Interviewer: We have a minibinder of 81 residues, and its target is a HicB family antitoxin from a type II toxin-antitoxin system of a candidate division KSB1 bacterium.

Target: MNKTQAGFIVLTVIFKFEDDVWTAECKELGTATFGDTIQEAERDIQEAILLHLNTLEQVGERERFFREHDIEIYPTKPQMMHIDLPFDPGILVSQRIEPVNQLVCA

Starting design: MLSKEIREEFIRFAAENDIDEELAEENLDYLEEAVANGLPEKSAEIVLEFFKQAWLGGEKLEIEEVVANEDGYHLKITLKQ

Modelled complex:
Amino acid sequence: MNKTQAGFIVLTVIFKFEDDVWTAECKELGTATFGDTIQEAERDIQEAILLHLNTLEQVGERERFFREHDIEIYPTKPQMMHIDLPFDPGILVSQRIEPVNQLVCA
Amino acid sequence: MLSKEIREEFIRFAAENDIDEELAEENLDYLEEAVANGLPEKSAEIVLEFFKQAWLGGEKLEIEEVVANEDGYHLKITLKQ
Repeated sequence: MNKTQAGFIVLTVIFKFEDDVWTAECKELGTATFGDTIQEAERDIQEAILLHLNTLEQVGERERFFREHDIEIYPTKPQMMHIDLPFDPGILVSQRIEPVNQLVCA
Repeated sequence: MLSKEIREEFIRFAAENDIDEELAEENLDYLEEAVANGLPEKSAEIVLEFFKQAWLGGEKLEIEEVVANEDGYHLKITLKQ
């Protein structure tokens, strides 16, 4: 009888404005999306991250992937995050706290 | 350096979304100081748009500190929920 509990990971999303298009790329997962606005790109990358993580969990590769990329699962939601603004005004790098299911066995 | 229009719109957005005006003003003050110290105005505007999206999603972002170094500006953010 397996139970799941909420855990949290911290991912990095790089937003870039190039050729009148916003792109968002999750550094750790390698997934990327685009949008006409930063809001659209942020929403789409959020969905892509969730799908990617669900796929890793479904195929049993999530723990190995997290280990290989030094991704730690926190038991409580981090209270701080960072936004980095390079001097190039078309780039914004944001941390993203993503909830994940954590299997708990007795 | 942020225009009065941008400040007033951000404060209005905060009021419309039940966000404390004091929080909105503190975030604006941090960004205006960064602009005075070299941050491009466009970068500050992008951060404000990013904050609006986060607030619509229920995450109340508060700038705690802005640090500048040779790589750019680094914002430390508290997540209030």

How does the binder sit?

Designer: Its second strand pairs with the target's edge strand, with binder Tyr73, Leu75, Ile77 and Leu79 making backbone hydrogen bonds to target Leu85, Ile83, Met81 and Gln79, respectively. Alongside, the binder's third helix sets Phe50 against target Phe15, Ile83, Leu92 and Ser94. All structures and binding outcomes here are model predictions, not measurements.

Interviewer: Every edit is to the binder. What does the trial of p.His74Ser/p.Leu75Ser give?

Designer: It scores far below the starting design, with no reliable pose. On the second strand, His74 hydrogen bonds to target Asp84, and Leu75 rests on target Ile83 and Leu85. Two small serines probably leave too little contact, though their effects can't be separated.

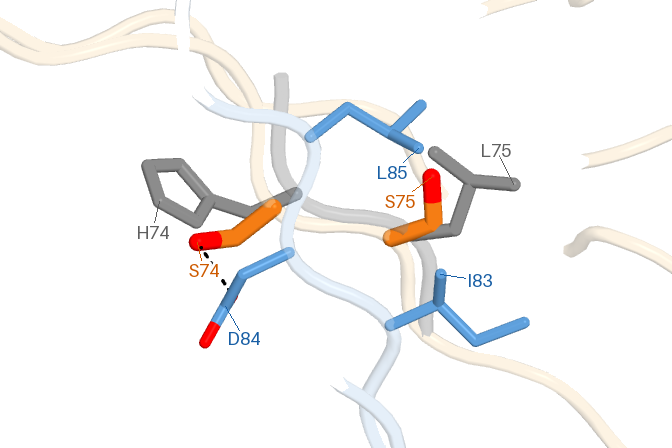
The p.Leu75Ser/p.His74Ser edits beside target Ile83, Asp84 and Leu85, with old side chains gray, new ones orange and target residues blue. Dashes in these pictures mark polar contacts in a single prediction; the discussion ignores those that don't recur across predictions.

Interviewer: And p.Leu39Phe/p.Leu75Glu?

Designer: The pair is computed to be strongly unfavorable, and the binder's placement becomes uncertain. Both leucines, including Leu39 in a loop, normally touch target Leu85. A carboxylate would be costly on that greasy surface, but the bulkier phenylalanine may also contribute.

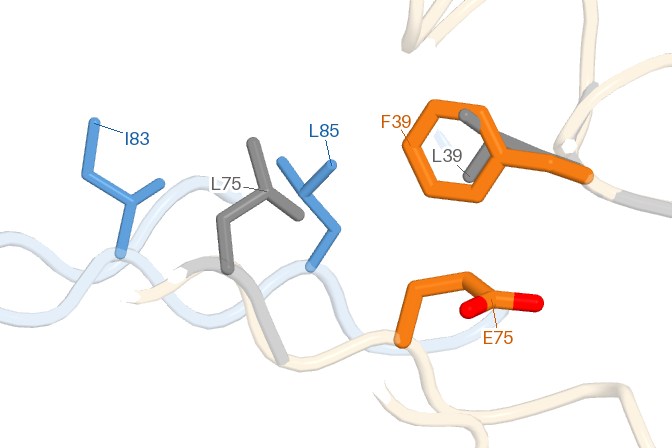
The p.Leu75Glu/p.Leu39Phe variant laid onto the earlier pose, with target Ile83 and Leu85.

Interviewer: What about p.Phe50Tyr/p.Asp71Leu/p.His74Asn/p.Leu75Phe?

Designer: This scores below the starting design. Tyr50 keeps the old contacts, adds target Ile38 and hydrogen bonds to target Ser94. Asn74 bonds to target His82 and Asp84, Phe75 keeps leucine's partners, and loop position 71 stays peripheral. These contacts don't explain the drop.

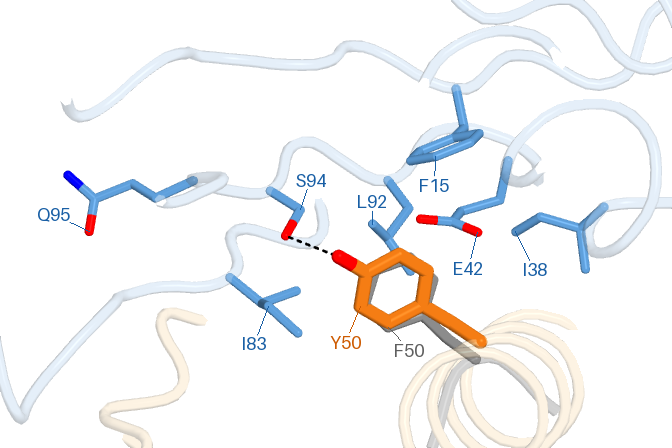
The p.Phe50Tyr edit among target Phe15, Ile38, Ile83, Leu92 and Ser94.

Interviewer: How does p.Phe51Tyr/p.Glu64Leu fare?

Designer: It scores far below the starting design, and no dependable pose emerges. Beforehand, Phe51 on the third helix only grazes target Ile83, while Glu64 on the first strand lies against target Met80. The added hydroxyl might disturb the helix's packing, but this trial can't assign blame.

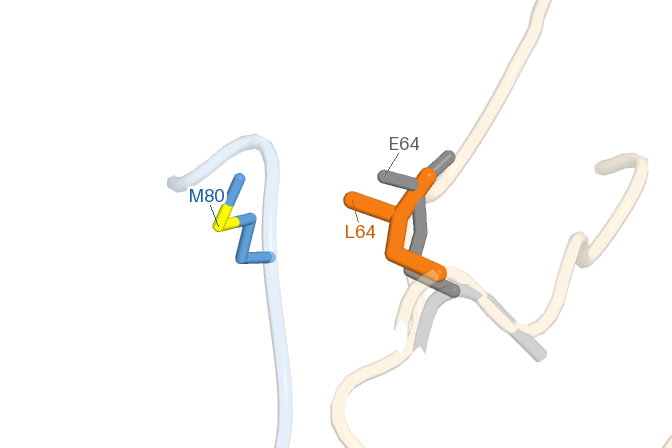
The p.Glu64Leu edit beside target Met80.

Interviewer: And p.Phe50Trp alone?

Designer: That is computed to be strongly unfavorable. Tryptophan still meets target Phe15, Leu92 and Ser94 but loses Ile83, and binder His74 shifts its packing from target Asp84 to His82. I infer that the double ring fits this pocket poorly.

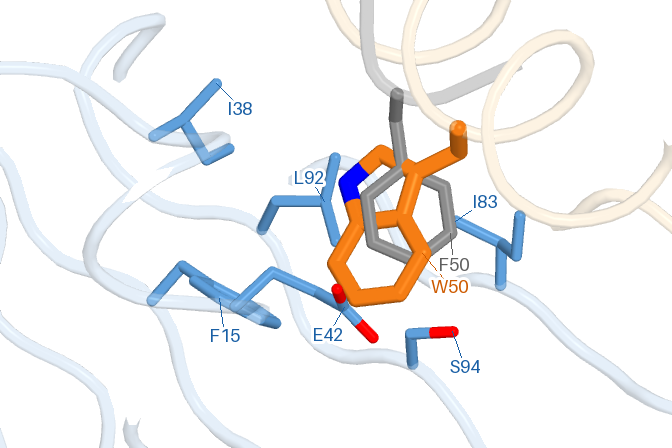
The p.Phe50Trp edit among target Phe15, Ile83, Leu92 and Ser94.

Interviewer: What happens with p.His74Arg/p.Ile77Val?

Designer: It scores above the starting design and becomes the running best. Arg74 replaces histidine's hydrogen bond to target Asp84 with a salt bridge and leans on target His82. Val77 keeps the strand pairing and touches target Ile83, while binder Phe51 and Leu61 settle against target Ile83 and Met81. Either charge pairing or repacking could account for the gain.

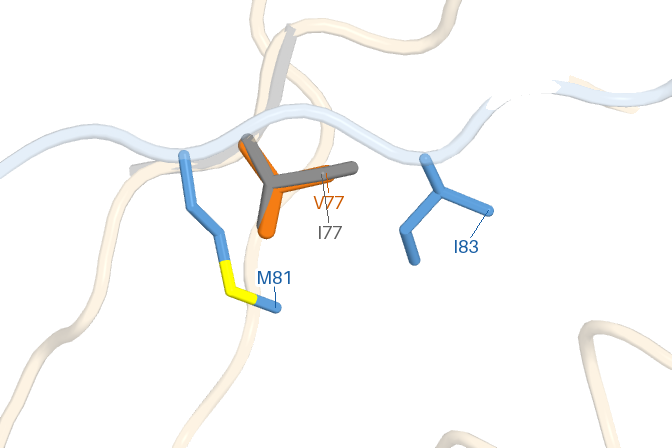
The p.Ile77Val edit beside target Met81 and Ile83.

Interviewer: With those carried forward, what does p.Ala54Lys do?

Designer: The edit is computed to be favorable and joins the running best. Alanine on the third helix has no lasting target contact, whereas lysine reaches target Glu42, lying against it and forming a salt bridge. That apparently outweighs the nearby positive charge of target Arg96 and the loss of binder Glu59's bridge to target Lys77.

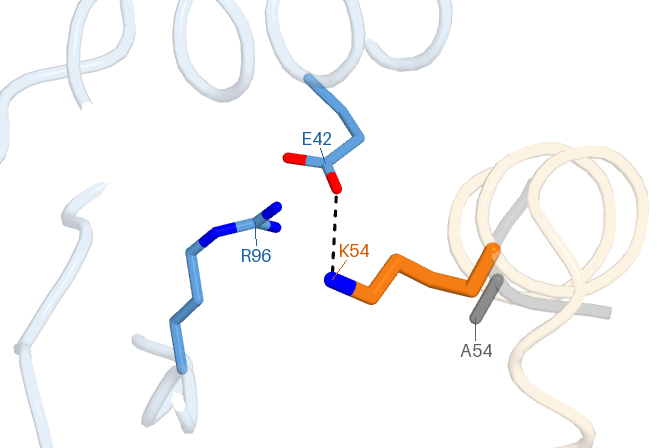
The p.Ala54Lys edit with target Glu42 and Arg96.

Interviewer: Then p.Leu39Gln/p.Lys54Tyr/p.Asp71Leu/p.Arg74His?

Designer: It scores far below the running best. Tyr54 turns to target Met81, giving up the Glu42 salt bridge, and His74 makes only a hydrogen bond and packing contact with target Asp84. Gln39 merely brushes target Leu85, and Leu71 stays peripheral. Losing two charge pairs and a hydrophobic contact plausibly adds up.

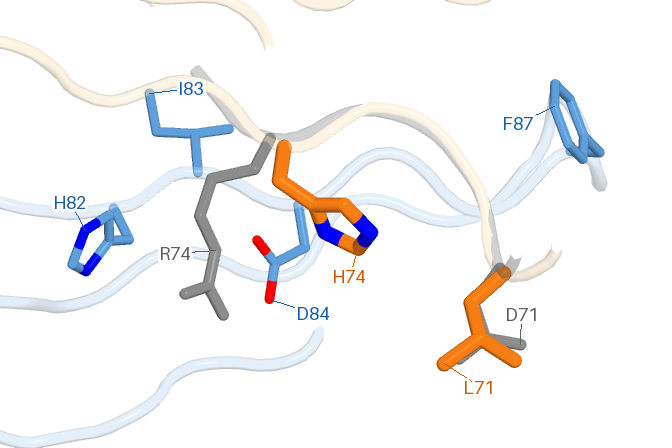
The p.Arg74His/p.Asp71Leu edits with target His82, Asp84 and Phe87.

Interviewer: How about p.Leu75Arg?

Designer: It is computed to be strongly unfavorable, with no trustworthy pose. This isolates position 75, where leucine covers target Ile83 and Leu85. A long, charged side chain probably can't be accommodated against those nonpolar residues.

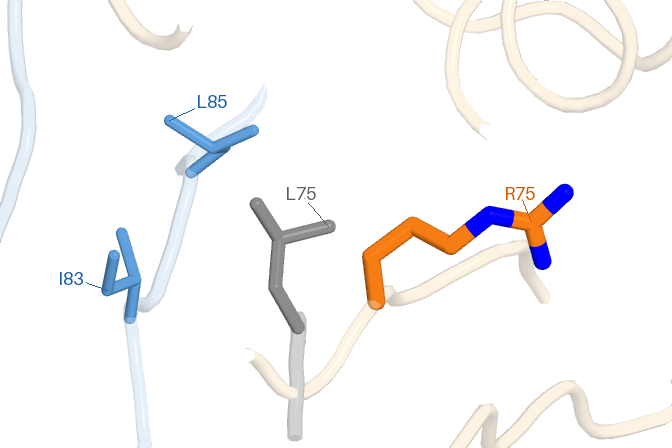
The p.Leu75Arg variant laid onto the earlier pose, with target Ile83 and Leu85.

Interviewer: And next door, p.Lys76Glu?

Designer: That scores about level with the running best, which stays. Either side chain only skims target Met80, Met81 and His82. Neighbors on a strand point opposite ways, and this one seems exposed enough to tolerate charge reversal.

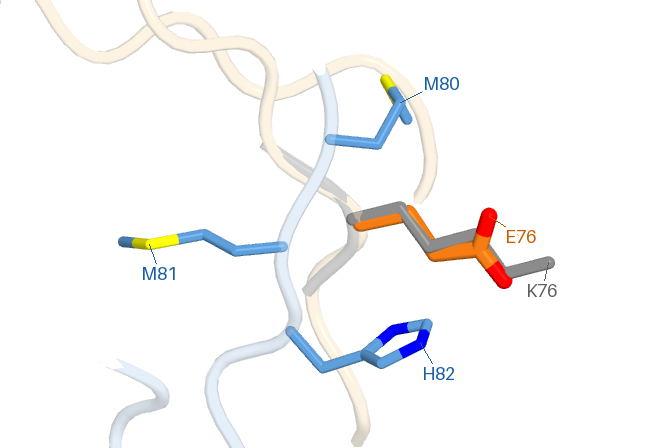
The p.Lys76Glu edit near target Met80, Met81 and His82.

Interviewer: What comes of p.Tyr73Phe?

Designer: It is computed to be roughly neutral and isn't kept. Phenylalanine preserves both the backbone bond to target Leu85 and the contact with target Phe87, so the hydroxyl appears dispensable.

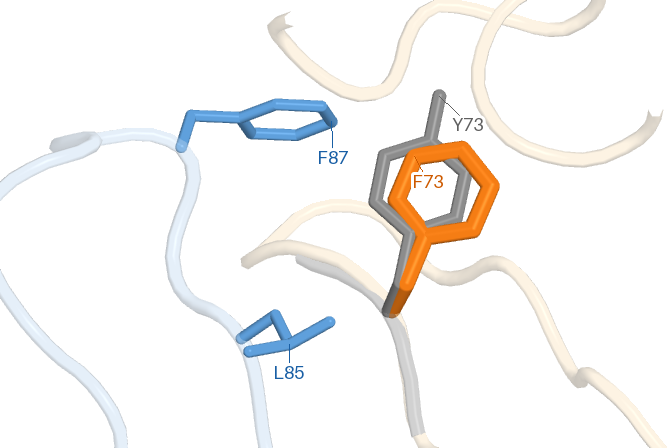
The p.Tyr73Phe edit with target Leu85 and Phe87.

Interviewer: And p.Glu64Leu/p.Leu79Ile?

Designer: The pair scores about even with the running best, so neither is retained. Leu64 lies on target Met80 as glutamate does. Ile79 loses leucine's contacts with target Met80 and Met81, while binder Thr78 gains a hydrogen bond to the backbone of target Gln79. Tolerance of Leu64 here points toward p.Phe51Tyr in the earlier failure, although the background differs.

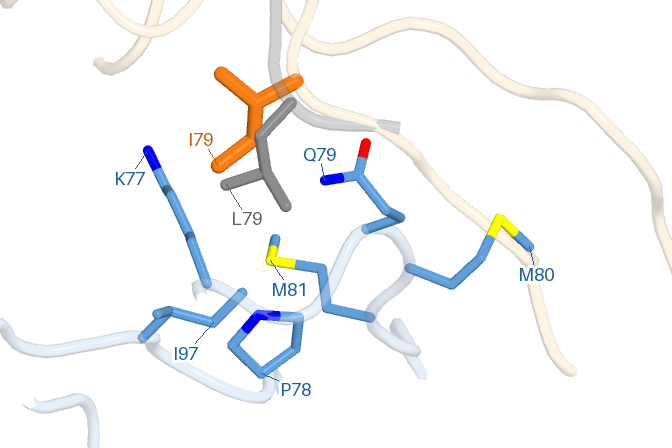
The p.Leu79Ile edit near target Lys77, Gln79, Met80 and Met81.

Interviewer: What does p.Leu61Ile give?

Designer: It is computed to make little difference and is set aside. This first-strand position goes from resting on target Met81 to hardly reaching it, suggesting a minor contact.

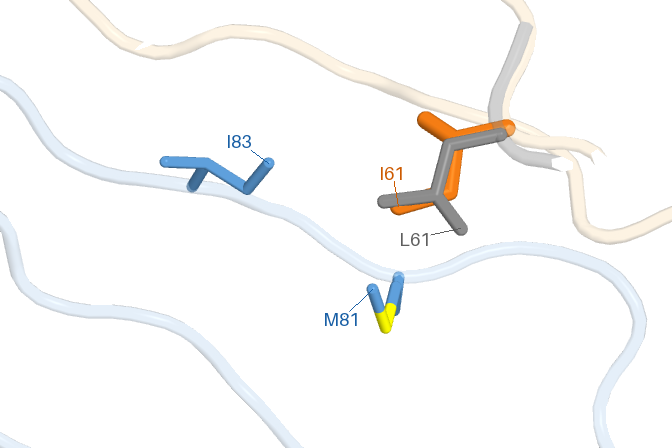
The p.Leu61Ile edit with target Met81 and Ile83.

Interviewer: And p.Leu79Met?

Designer: It scores on a par with the running best, so leucine stays. Methionine keeps target Met81 and trades Met80 for Gln79 and Ile97. This end of the strand seems to accept several hydrophobic shapes.

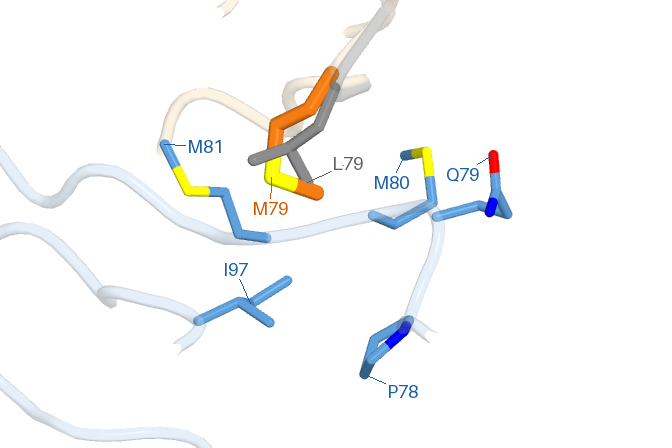
The p.Leu79Met edit among target Gln79, Met80, Met81 and Ile97.

Interviewer: What about p.Glu49Asp/p.Gly57Asn/p.Thr78Arg/p.Leu79Ile?

Designer: This scores above the running best, and all four edits carry forward. On the helix, Asp49 still touches target Gln39 but loses the hydrogen bond, while Asn57 bonds to target Gln46, which glycine doesn't reach. On the strand, Arg78 keeps target Met80 and adds a hydrogen bond to Gln79. Ile79 pairs with that glutamine's backbone and meets target Met81 and Ile97. The new polar contacts may help, but no edit earns individual credit.

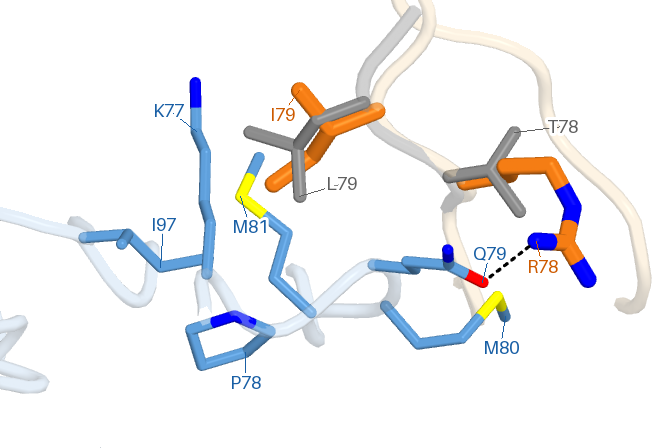
The p.Leu79Ile/p.Thr78Arg edits with target Gln79, Met80, Met81 and Ile97.

Interviewer: How does p.Leu39Asn do?

Designer: It is computed to be unfavorable. Asparagine scarcely reaches target Leu85, and binder Ile46 loses target Leu92. Binder Asp71 gains a backbone bond to target Phe87, but that apparently can't make up for the lost hydrophobic cover.

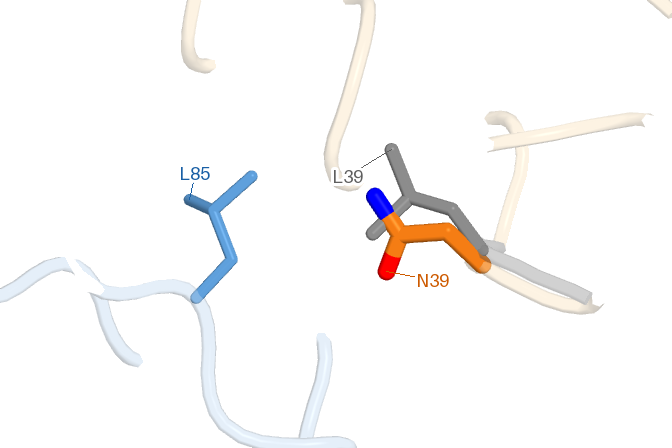
The p.Leu39Asn edit beside target Leu85.

Interviewer: And p.Ile46Val/p.Leu75Ala/p.Val77Ser/p.Ile79Val?

Designer: The set scores below the running best. The strand's backbone bonds survive, but Ala75 and Ser77 lose their side-chain packing on target Met81, Ile83 and Leu85. Val79 loses target Ile97, and helical Val46 keeps target Trp22 but loses Leu92. Strand pairing alone seems unable to compensate for a thinner hydrophobic layer.

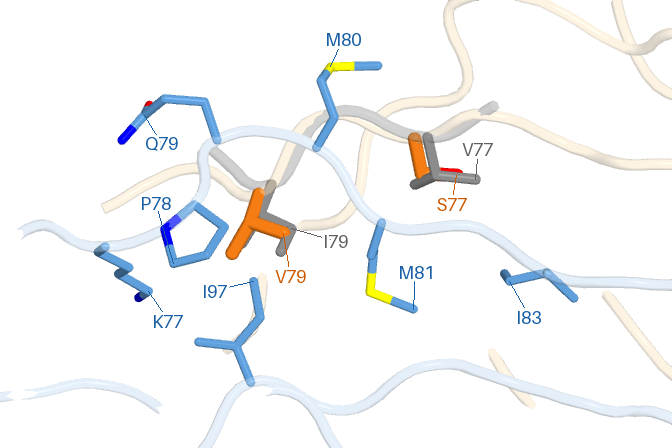
The p.Ile79Val/p.Val77Ser edits with target Gln79, Met81, Ile83 and Ile97.

Interviewer: What happens with p.Glu59Met/p.Arg74His/p.Leu75Trp/p.Arg78Met?

Designer: That is computed to be strongly unfavorable. His74 gives up the salt bridge to target Asp84, Met78 loses the hydrogen bond to target Gln79, and Met59 in the loop finds no stable partner. Trp75 keeps leucine's partners, but binder Phe50 and Lys54 stop packing against target Glu42. Tryptophan may nudge the helix away, though the lost polar contacts could matter as much.

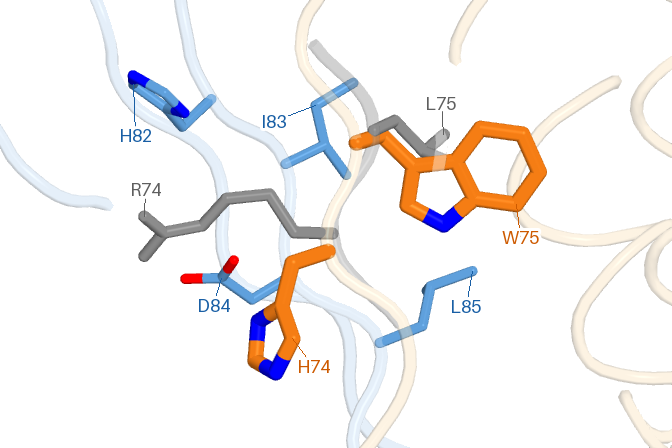
The p.Leu75Trp/p.Arg74His edits with target His82, Ile83, Asp84 and Leu85.

Interviewer: Which design is best overall?

Designer: The one carrying p.Glu49Asp/p.Ala54Lys/p.Gly57Asn/p.His74Arg/p.Ile77Val/p.Thr78Arg/p.Leu79Ile. It scores far above the starting design, and its interface is predicted with confidence.

Final design: MLSKEIREEFIRFAAENDIDEELAEENLDYLEEAVANGLPEKSAEIVLDFFKQKWLNGEKLEIEEVVANEDGYRLKVRIKQ

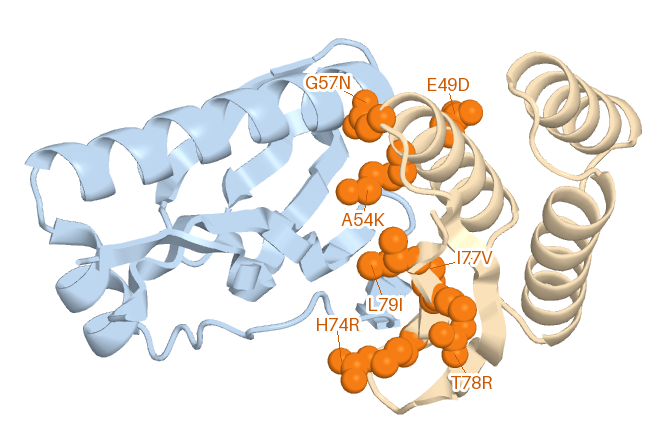
The final complex, with the target pale blue, the binder pale orange and side chains that differ from the start as orange spheres.

Interviewer: So what does this target want from a binder?

Designer: The predictions favor a strand paired along target Gln79 to Leu85, with hydrophobic side chains at binder positions 75, 77 and 79 and an aromatic ring at 73. Leucine suits 75, where every variant carrying a replacement scores lower. Beside the strand, they favor Phe50 in the pocket lined by target Phe15, Ile83 and Leu92, and Leu39 covering target Leu85.

Around that core, they favor Lys54 opposite target Glu42 and, with less direct support, Arg74 opposite Asp84, Asn57 near Gln46 and Arg78 near Gln79. Binder positions 61, 64 and 76 look tolerant. They argue against charge at 75, tryptophan at 50, a polar residue at 39, and shrinking several core side chains together.